Reading substitutions in a minibinder against restriction endonuclease subunit S

The target is a bacterial restriction endonuclease subunit S, or possibly one domain of it. All structures and effects on binding here are computed, and none comes from experimental measurement.

Target sequence: MKLGEIGIFLSSLTGKIKEDFEQGNAKYIPYKNVYKNTFIDIRSLEKVNVREEEKQNTVKKGDILFTISSETPEEAGMSSVLADEIKDCYVNSFCSLFRFNSLSDKNIYFYGYLLRHHTIREYFRKTAQGSTRFNLSRESFKNLSFLVPKLEEQQKIADCLLSLDEKIDAETEQVAQLQQHKKGLLQQLLV

Starting binder: MRRRLSLEEAFEEAEKIGEGLSDELISNPLENAARRARGVSPFLAERLQKLAEIYRERRRARR

A model of the two together, with the target as the first chain:
Amino acid sequence: MKLGEIGIFLSSLTGKIKEDFEQGNAKYIPYKNVYKNTFIDIRSLEKVNVREEEKQNTVKKGDILFTISSETPEEAGMSSVLADEIKDCYVNSFCSLFRFNSLSDKNIYFYGYLLRHHTIREYFRKTAQGSTRFNLSRESFKNLSFLVPKLEEQQKIADCLLSLDEKIDAETEQVAQLQQHKKGLLQQLLV
Amino acid sequence: MRRRLSLEEAFEEAEKIGEGLSDELISNPLENAARRARGVSPFLAERLQKLAEIYRERRRARR
């Protein structure tokens, strides 16, 4: 299937100026969140002022964000899936917002892993254009092609991969906590 | 609905996943997970790498 056949692209934030950021009641998903995380980290959002009369698109659970303008071709087309419900949340201007036409036959966690698969990463790396900034056209995204298994198999793959990532994250947190404890003990000894 | 697995259950289910397309789809994410696990849990990283290699061998055998 092609990406352009299973959903639509919506615009990211437009017309914002420096004074609109770091304030207001709305949030936006920064570029770093998208390229770093397979799934949007809702703890890493930033404030933005968006007025009611502005007709800007908000994100919905199940949306995919892609990097479209990057300093390296390796960052072009990096995907992140919004797996959480969140209100009044917007997308930074260096990313695009993709919304599936239907989620009835789709596991959004499976798609998080699929769209970061090395074959898809290679497609985007090859198609990104530029010299100082690398950009992907809407046509390049629409023409991304892939095969997917039935929903049941998508669920099995996602359950496995998520469970393994959760164990890695838990081990990572434990190591970080032990390192902070060690640092604190060494500082006490060096007083 | 999302099913939470123990570590051993996750390895067991991963070994049962895949015929053709699924072998390809899971092997790369497992390699990525192995890379993330390095420096945190070398034992887990090695198990993940070996699991990913099983899927790669299955994929080659079909060709």

The 63-residue binder has three helices and lies mainly along the target helix running through Glu153 to Thr172. Its N-terminal loop meets target Asp159, Ser163 and Glu166, while helix 1 rests on Cys160 and Leu164. Helix 2 stretches from target Phe110, His117 and Pro149 past Leu161 to Glu171, and helix 3 touches Leu164 and Ile168. Throughout, residues numbered above 100 are the target's and the rest are the binder's. Each mutant is compared with the parent sequence, the best design up to that point.

1. Problem: What does A33L do in helix 2? Solution: The modelled interaction gets stronger. Ala33 only grazes target Asp165 and Ile168, whereas leucine packs against both, probably filling space that a methyl group leaves empty. Binder Arg2 also reaches Tyr109, and Leu44 reaches Lys167. This mutant becomes the parent sequence.

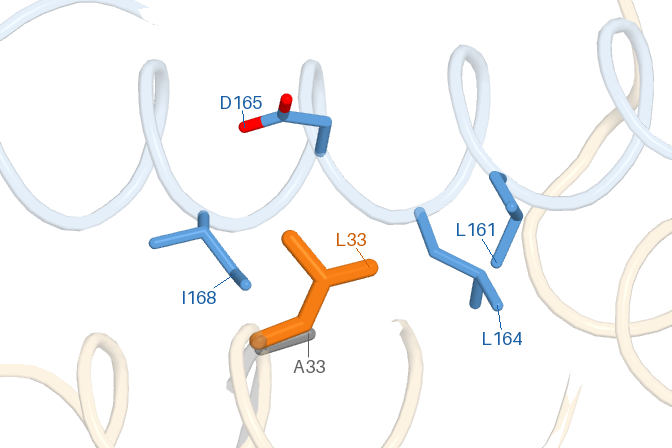
A33L near target Leu161, Leu164, Asp165 and Ile168, with the old side chain gray, the new one orange and target residues blue. Only one of the repeated predictions is pictured each time, with dashes for its possible hydrogen bonds; the discussion ignores those that don't recur across predictions.

2. Problem: How does L25A, earlier in the same helix, fare? Solution: Predicted binding is greatly reduced. Leu25 lies against target Phe110 and Pro149, and alanine keeps only Phe110. Although binder Ile26 picks up Ile157, this nonpolar patch seems to need leucine's reach. Leu25 stays.

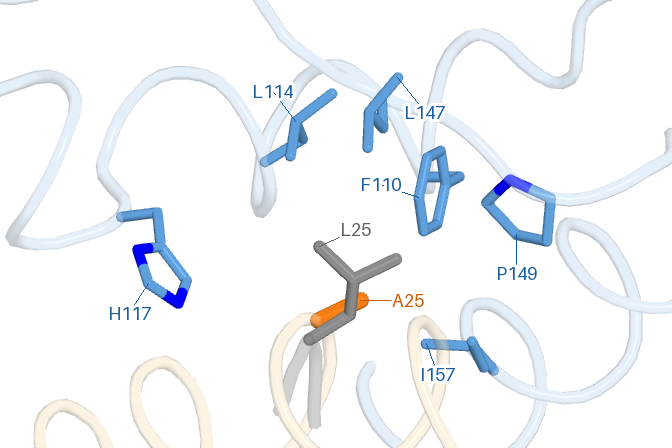
L25A with target Phe110, Leu114, His117 and Pro149.

3. Problem: What follows from A10Y in helix 1? Solution: The mutant falls far behind in the prediction. Ala10 sits against target Leu164, but with tyrosine the binder cannot be placed reliably. The ring is probably too large for the gap between the helices, and alanine is retained.

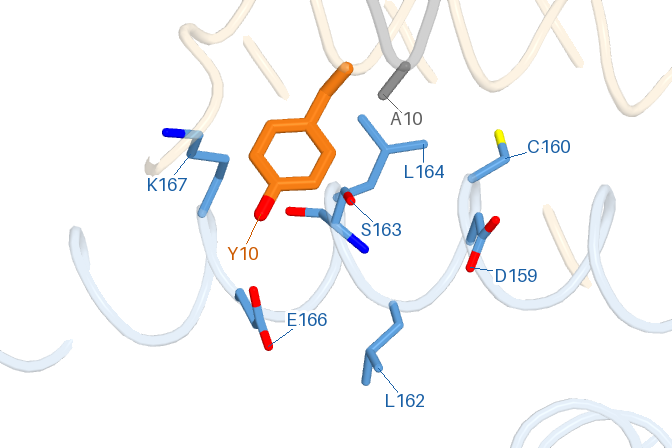
A10Y laid onto the earlier design's pose, near target Cys160, Ser163 and Leu164.

4. Problem: What is the effect of L44V in helix 3? Solution: It is predicted to be very harmful. Leu44 touches target Lys167 and Ile168, while the shorter valine makes no lasting contact, and binder Arg2 leaves Tyr109. Valine also suits helices less well, so it may disturb the binder itself. The parent sequence stands.

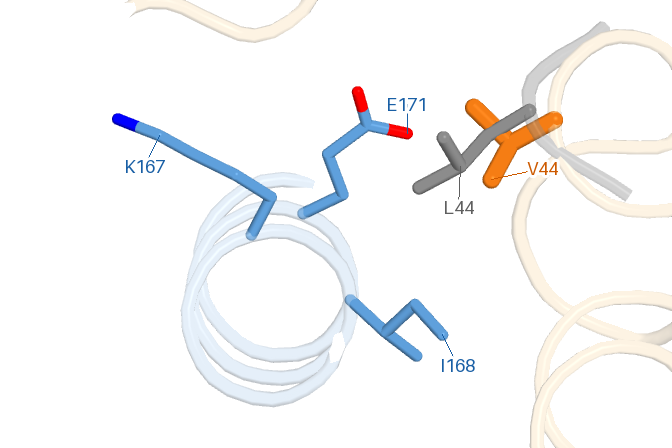
L44V with target Lys167, Ile168 and Glu171.

5. Problem: How does I17V+A37R, in helices 1 and 2, compare? Solution: It badly underperforms in silico. Ile17 covers target Lys156, Ile157 and Cys160, and Ala37 meets Ile168, but the mutant has no dependable binding position. Valine may leave a gap, or the long, charged arginine may crowd Ile168; the pair cannot tell us which. Neither is kept.

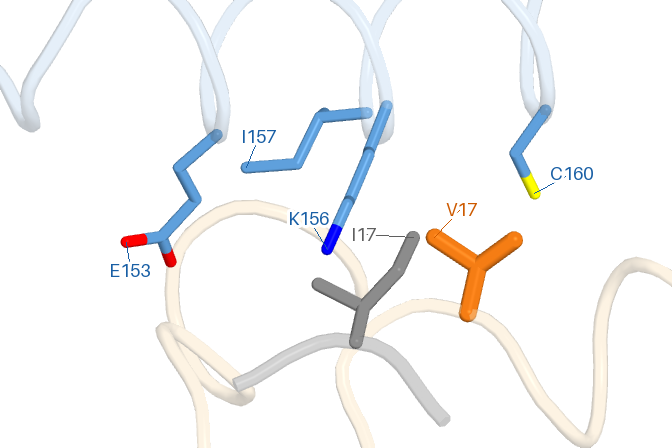
I17V with target Glu153, Lys156, Ile157 and Cys160.

6. Problem: What happens with L5Y+S41N, both in loops? Solution: Predicted binding is improved. Tyr5 keeps leucine's packing on target Asp159 and Ser163 and its backbone hydrogen bond to Ser163, and extends to Cys160. Asn41 touches Glu171 as serine does, but adds a hydrogen bond. Elsewhere, binder Arg3 packs against Asp159 and the Gly18 backbone bonds to Glu153, while Leu44 loses both its contacts. The broader ring and the amide donor could each help, so neither takes sole credit. Both enter the parent sequence.

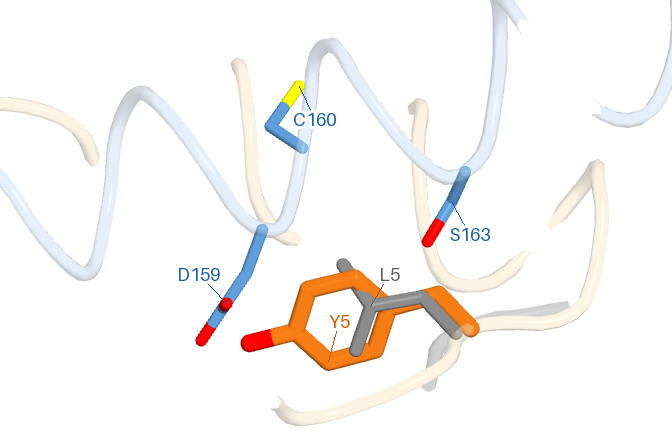
L5Y with target Asp159, Cys160 and Ser163.

7. Problem: What does I17L do in helix 1? Solution: Predicted binding is essentially unchanged. Leucine keeps isoleucine's contacts with target Lys156 and Ile157 and adds Cys160, while binder Ile26 loses Leu161. Either shape of this nonpolar side chain appears to fit. Ile17 remains.

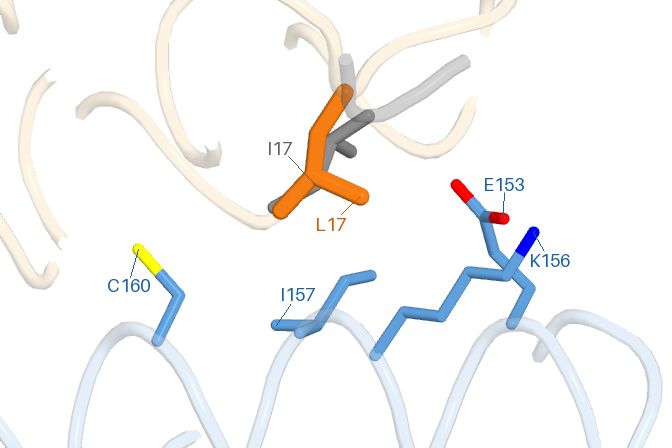
I17L with target Glu153, Lys156, Ile157 and Cys160.

8. Problem: How does Y5W play out in the N-terminal loop? Solution: The modelled interaction gets weaker. Tryptophan still covers target Asp159, Cys160 and Ser163, but the backbone hydrogen bond to Ser163 disappears. Binder Arg3 also loses its backbone bond and packing with Asp159, although Ile17 gains Cys160. The larger ring probably nudges the loop out of position. Tyr5 is kept.

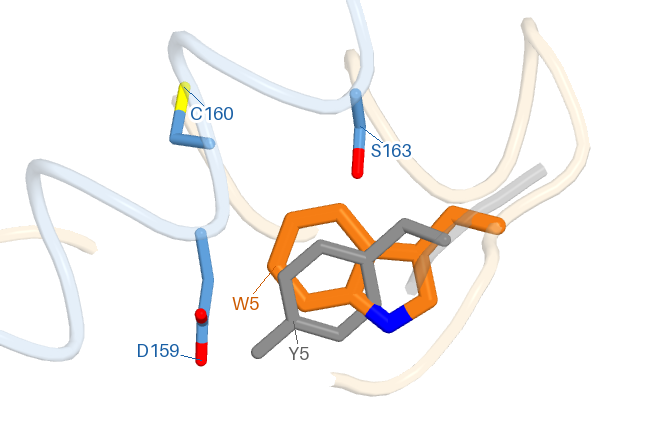
Y5W with target Asp159, Cys160 and Ser163.

9. Problem: What comes of L21D in helix 2? Solution: It is predicted to be harmless, with no clear gain. Leu21 rests on target Leu147, Val148 and Pro149, whereas aspartate merely brushes Leu147. A new hydrogen bond from binder Glu24 to His117 may compensate, or this site may be exposed enough to tolerate a charge. The parent sequence keeps leucine.

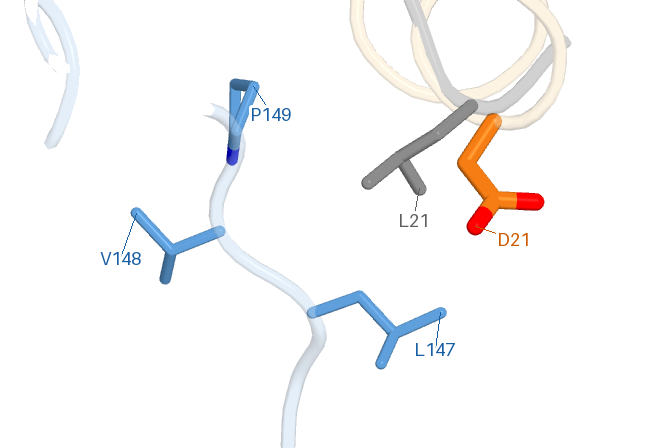
L21D with target Leu147, Val148 and Pro149.

10. Problem: Where does the pair of loop substitutions R3S+N41H land? Solution: It comes out behind in the prediction. Ser3 touches target Ser163 and Glu166, giving up arginine's packing and backbone bond with Asp159. Binder Arg4 moves against Asp159, and Arg2 loses Leu162 and its salt bridge to Glu166. His41 still touches Glu171 but lacks asparagine's hydrogen bond. Both sites lose polar links to acidic residues, so either could be responsible, and neither substitution is adopted.

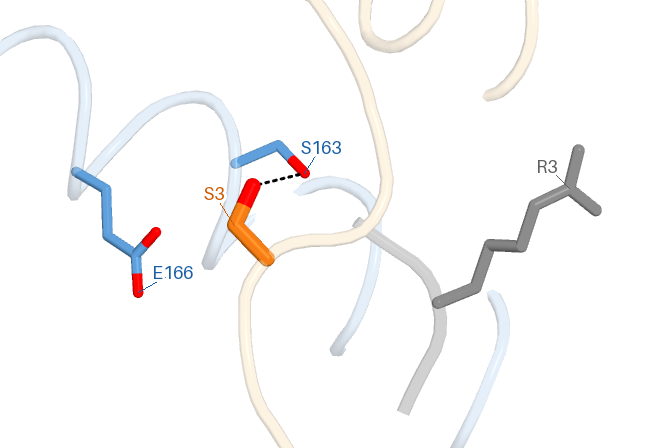
R3S near target Ser163 and Glu166, with the old binder laid onto the new pose.

11. Problem: What does L33D do in helix 2? Solution: Predicted binding drops sharply. Leu33 packs against target Asp165 and Ile168, and with aspartate no trustworthy complex emerges. A carboxylate would likely be repelled by Asp165 and poorly hydrated beside Ile168. Leu33 stays.

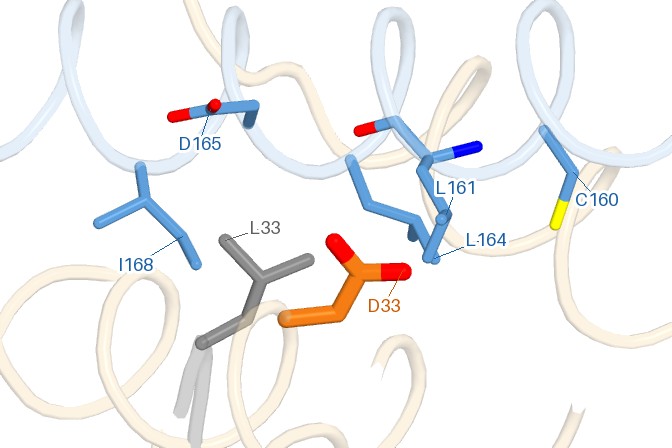
L33D laid onto the earlier design's pose, near target Leu161, Leu164, Asp165 and Ile168.

12. Problem: How does L30S, one helical turn away, compare? Solution: The modelled interaction gets much weaker. Leu30 lies on target Leu161, and the serine mutant's placement is uncertain. A small polar group probably leaves this hydrophobic surface poorly covered. The substitution is dropped.

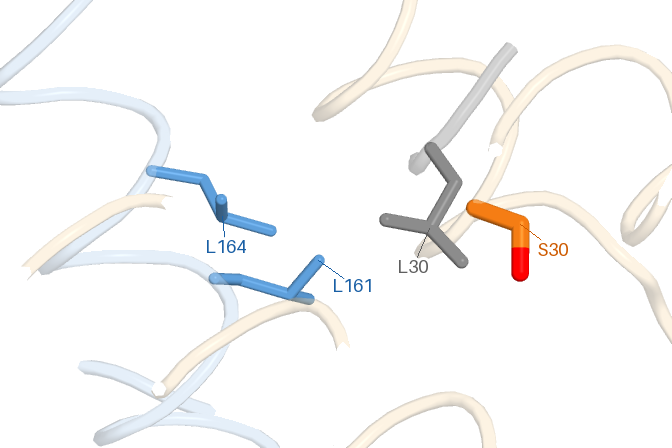
L30S laid onto the earlier design's pose, near target Leu161 and Leu164.

13. Problem: What is the effect of D23G near the start of helix 2? Solution: The mutant outperforms the parent sequence in silico. Neither aspartate nor glycine touches the target consistently. Binder Ala14 gains Cys160, and Gly18 loses its backbone bond to Glu153. These contacts do not explain the gain, though extra flexibility or the removal of a charge might. Gly23 is carried forward.

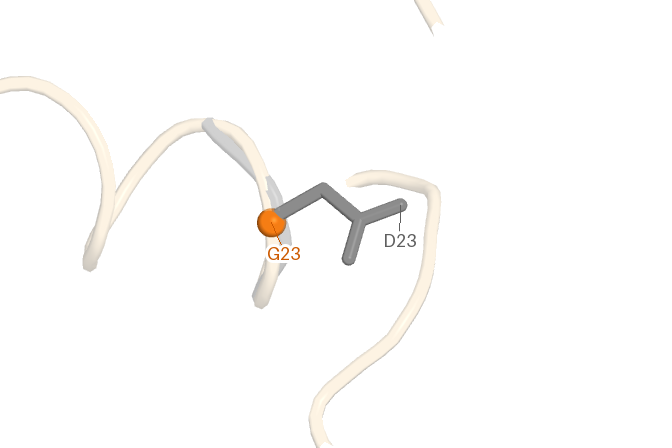
D23G, with no target residue close enough to be drawn.

14. Problem: How does A10F fare in helix 1? Solution: It is predicted to be severely harmful. In place of alanine's contact with target Leu164, there is no convincing docked arrangement. Phenylalanine lacks tyrosine's hydroxyl yet fares similarly, which points to bulk as the cause. Ala10 remains.

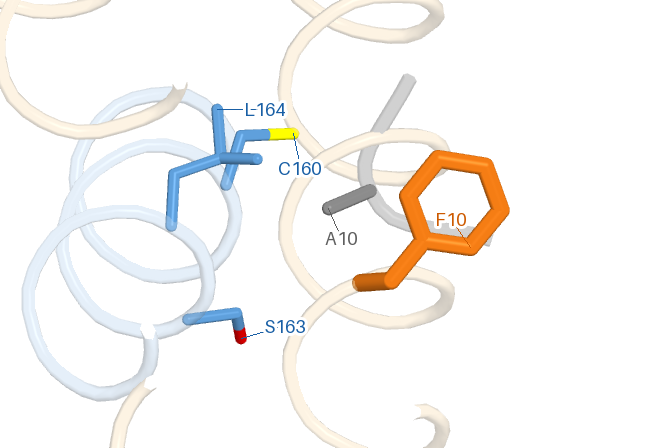
A10F laid onto the earlier design's pose, near target Cys160, Ser163 and Leu164.

15. Problem: What follows from L48F in helix 3? Solution: It underperforms in silico. Leu48 touches target Leu164, and phenylalanine adds Ile168. Binder Leu33 also gains Leu164, while Ala14 loses Cys160. The added contacts do not account for the decline; perhaps the rigid ring shifts the binder's helices. Leucine is retained.

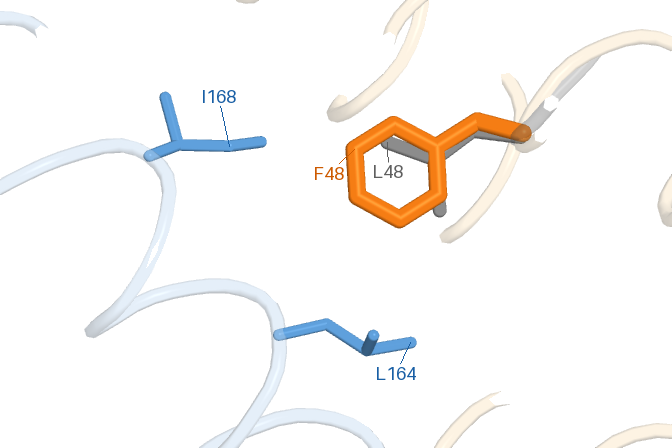
L48F with target Leu164 and Ile168.

16. Problem: What happens with A14L+E24D, in helices 1 and 2? Solution: The mutant comes out about level in the prediction. Leu14 touches target Cys160 as alanine does, and Asp24 preserves the backbone bond to His117, which needs no particular side chain. Binder Ala10 gains Cys160, and Glu13 packs and forms a salt bridge with Lys156, but Leu25 loses Pro149 and Ile26 loses Leu161. Gains and losses may cancel. The parent sequence stands.

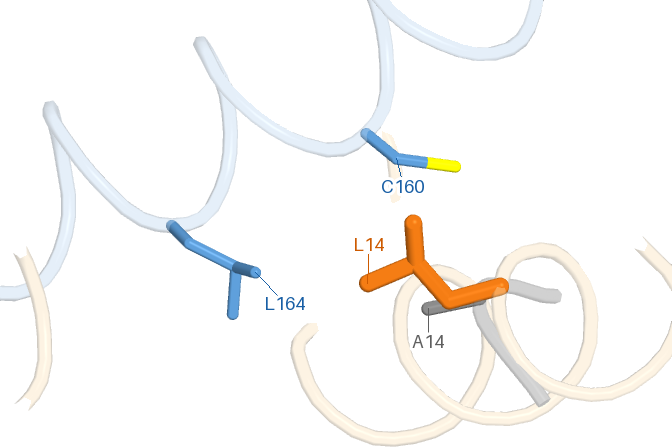
A14L with target Cys160 and Leu164.

The best design overall is mutant 13, carrying L5Y+D23G+A33L+S41N. It comes out far ahead of the start in the prediction, and its interface is modelled with confidence.

Final binder: MRRRYSLEEAFEEAEKIGEGLSGELISNPLENLARRARGVNPFLAERLQKLAEIYRERRRARR

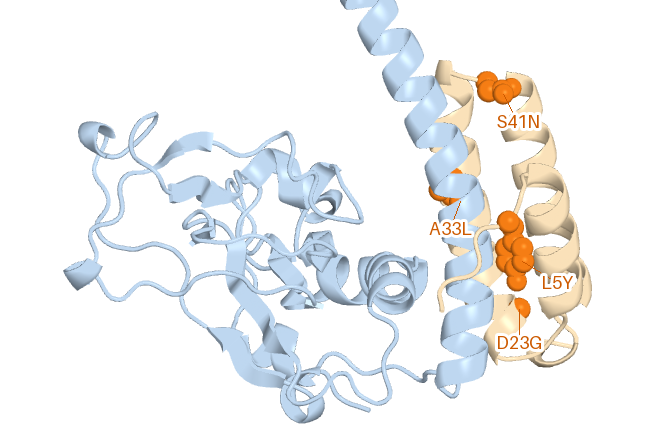
The whole final complex, with the target pale blue, the binder pale orange and side chains that differ from the start as orange spheres.

For this target, the predictions favor a close nonpolar fit, with binder Leu25 on target Phe110 and Pro149, Leu30 on Leu161, and Leu33 against Asp165 and Ile168. Beside Leu164, they favor a small residue at binder position 10 and leucine over phenylalanine at 48. Isoleucine or leucine serves at 17. Leucine is preferred to valine at 44, even though it has no steady target contact in the final design.

Around this core, the favored design matches the target's acidic residues, with binder Arg2 and Arg4 at Glu166, Arg36 at Asp165 and Asp169, and Asn41 at Glu171. Tyr5 covers Asp159 and Cys160 while keeping its backbone bond to Ser163, although its benefit is seen only together with Asn41. Glycine is favored over aspartate at 23 for unclear reasons, and position 21 tolerates aspartate. The predictions argue against aromatic rings at 10, tryptophan at 5, alanine at 25, serine at 30 and a negative charge at 33, as well as the pairs I17V+A37R and R3S+N41H.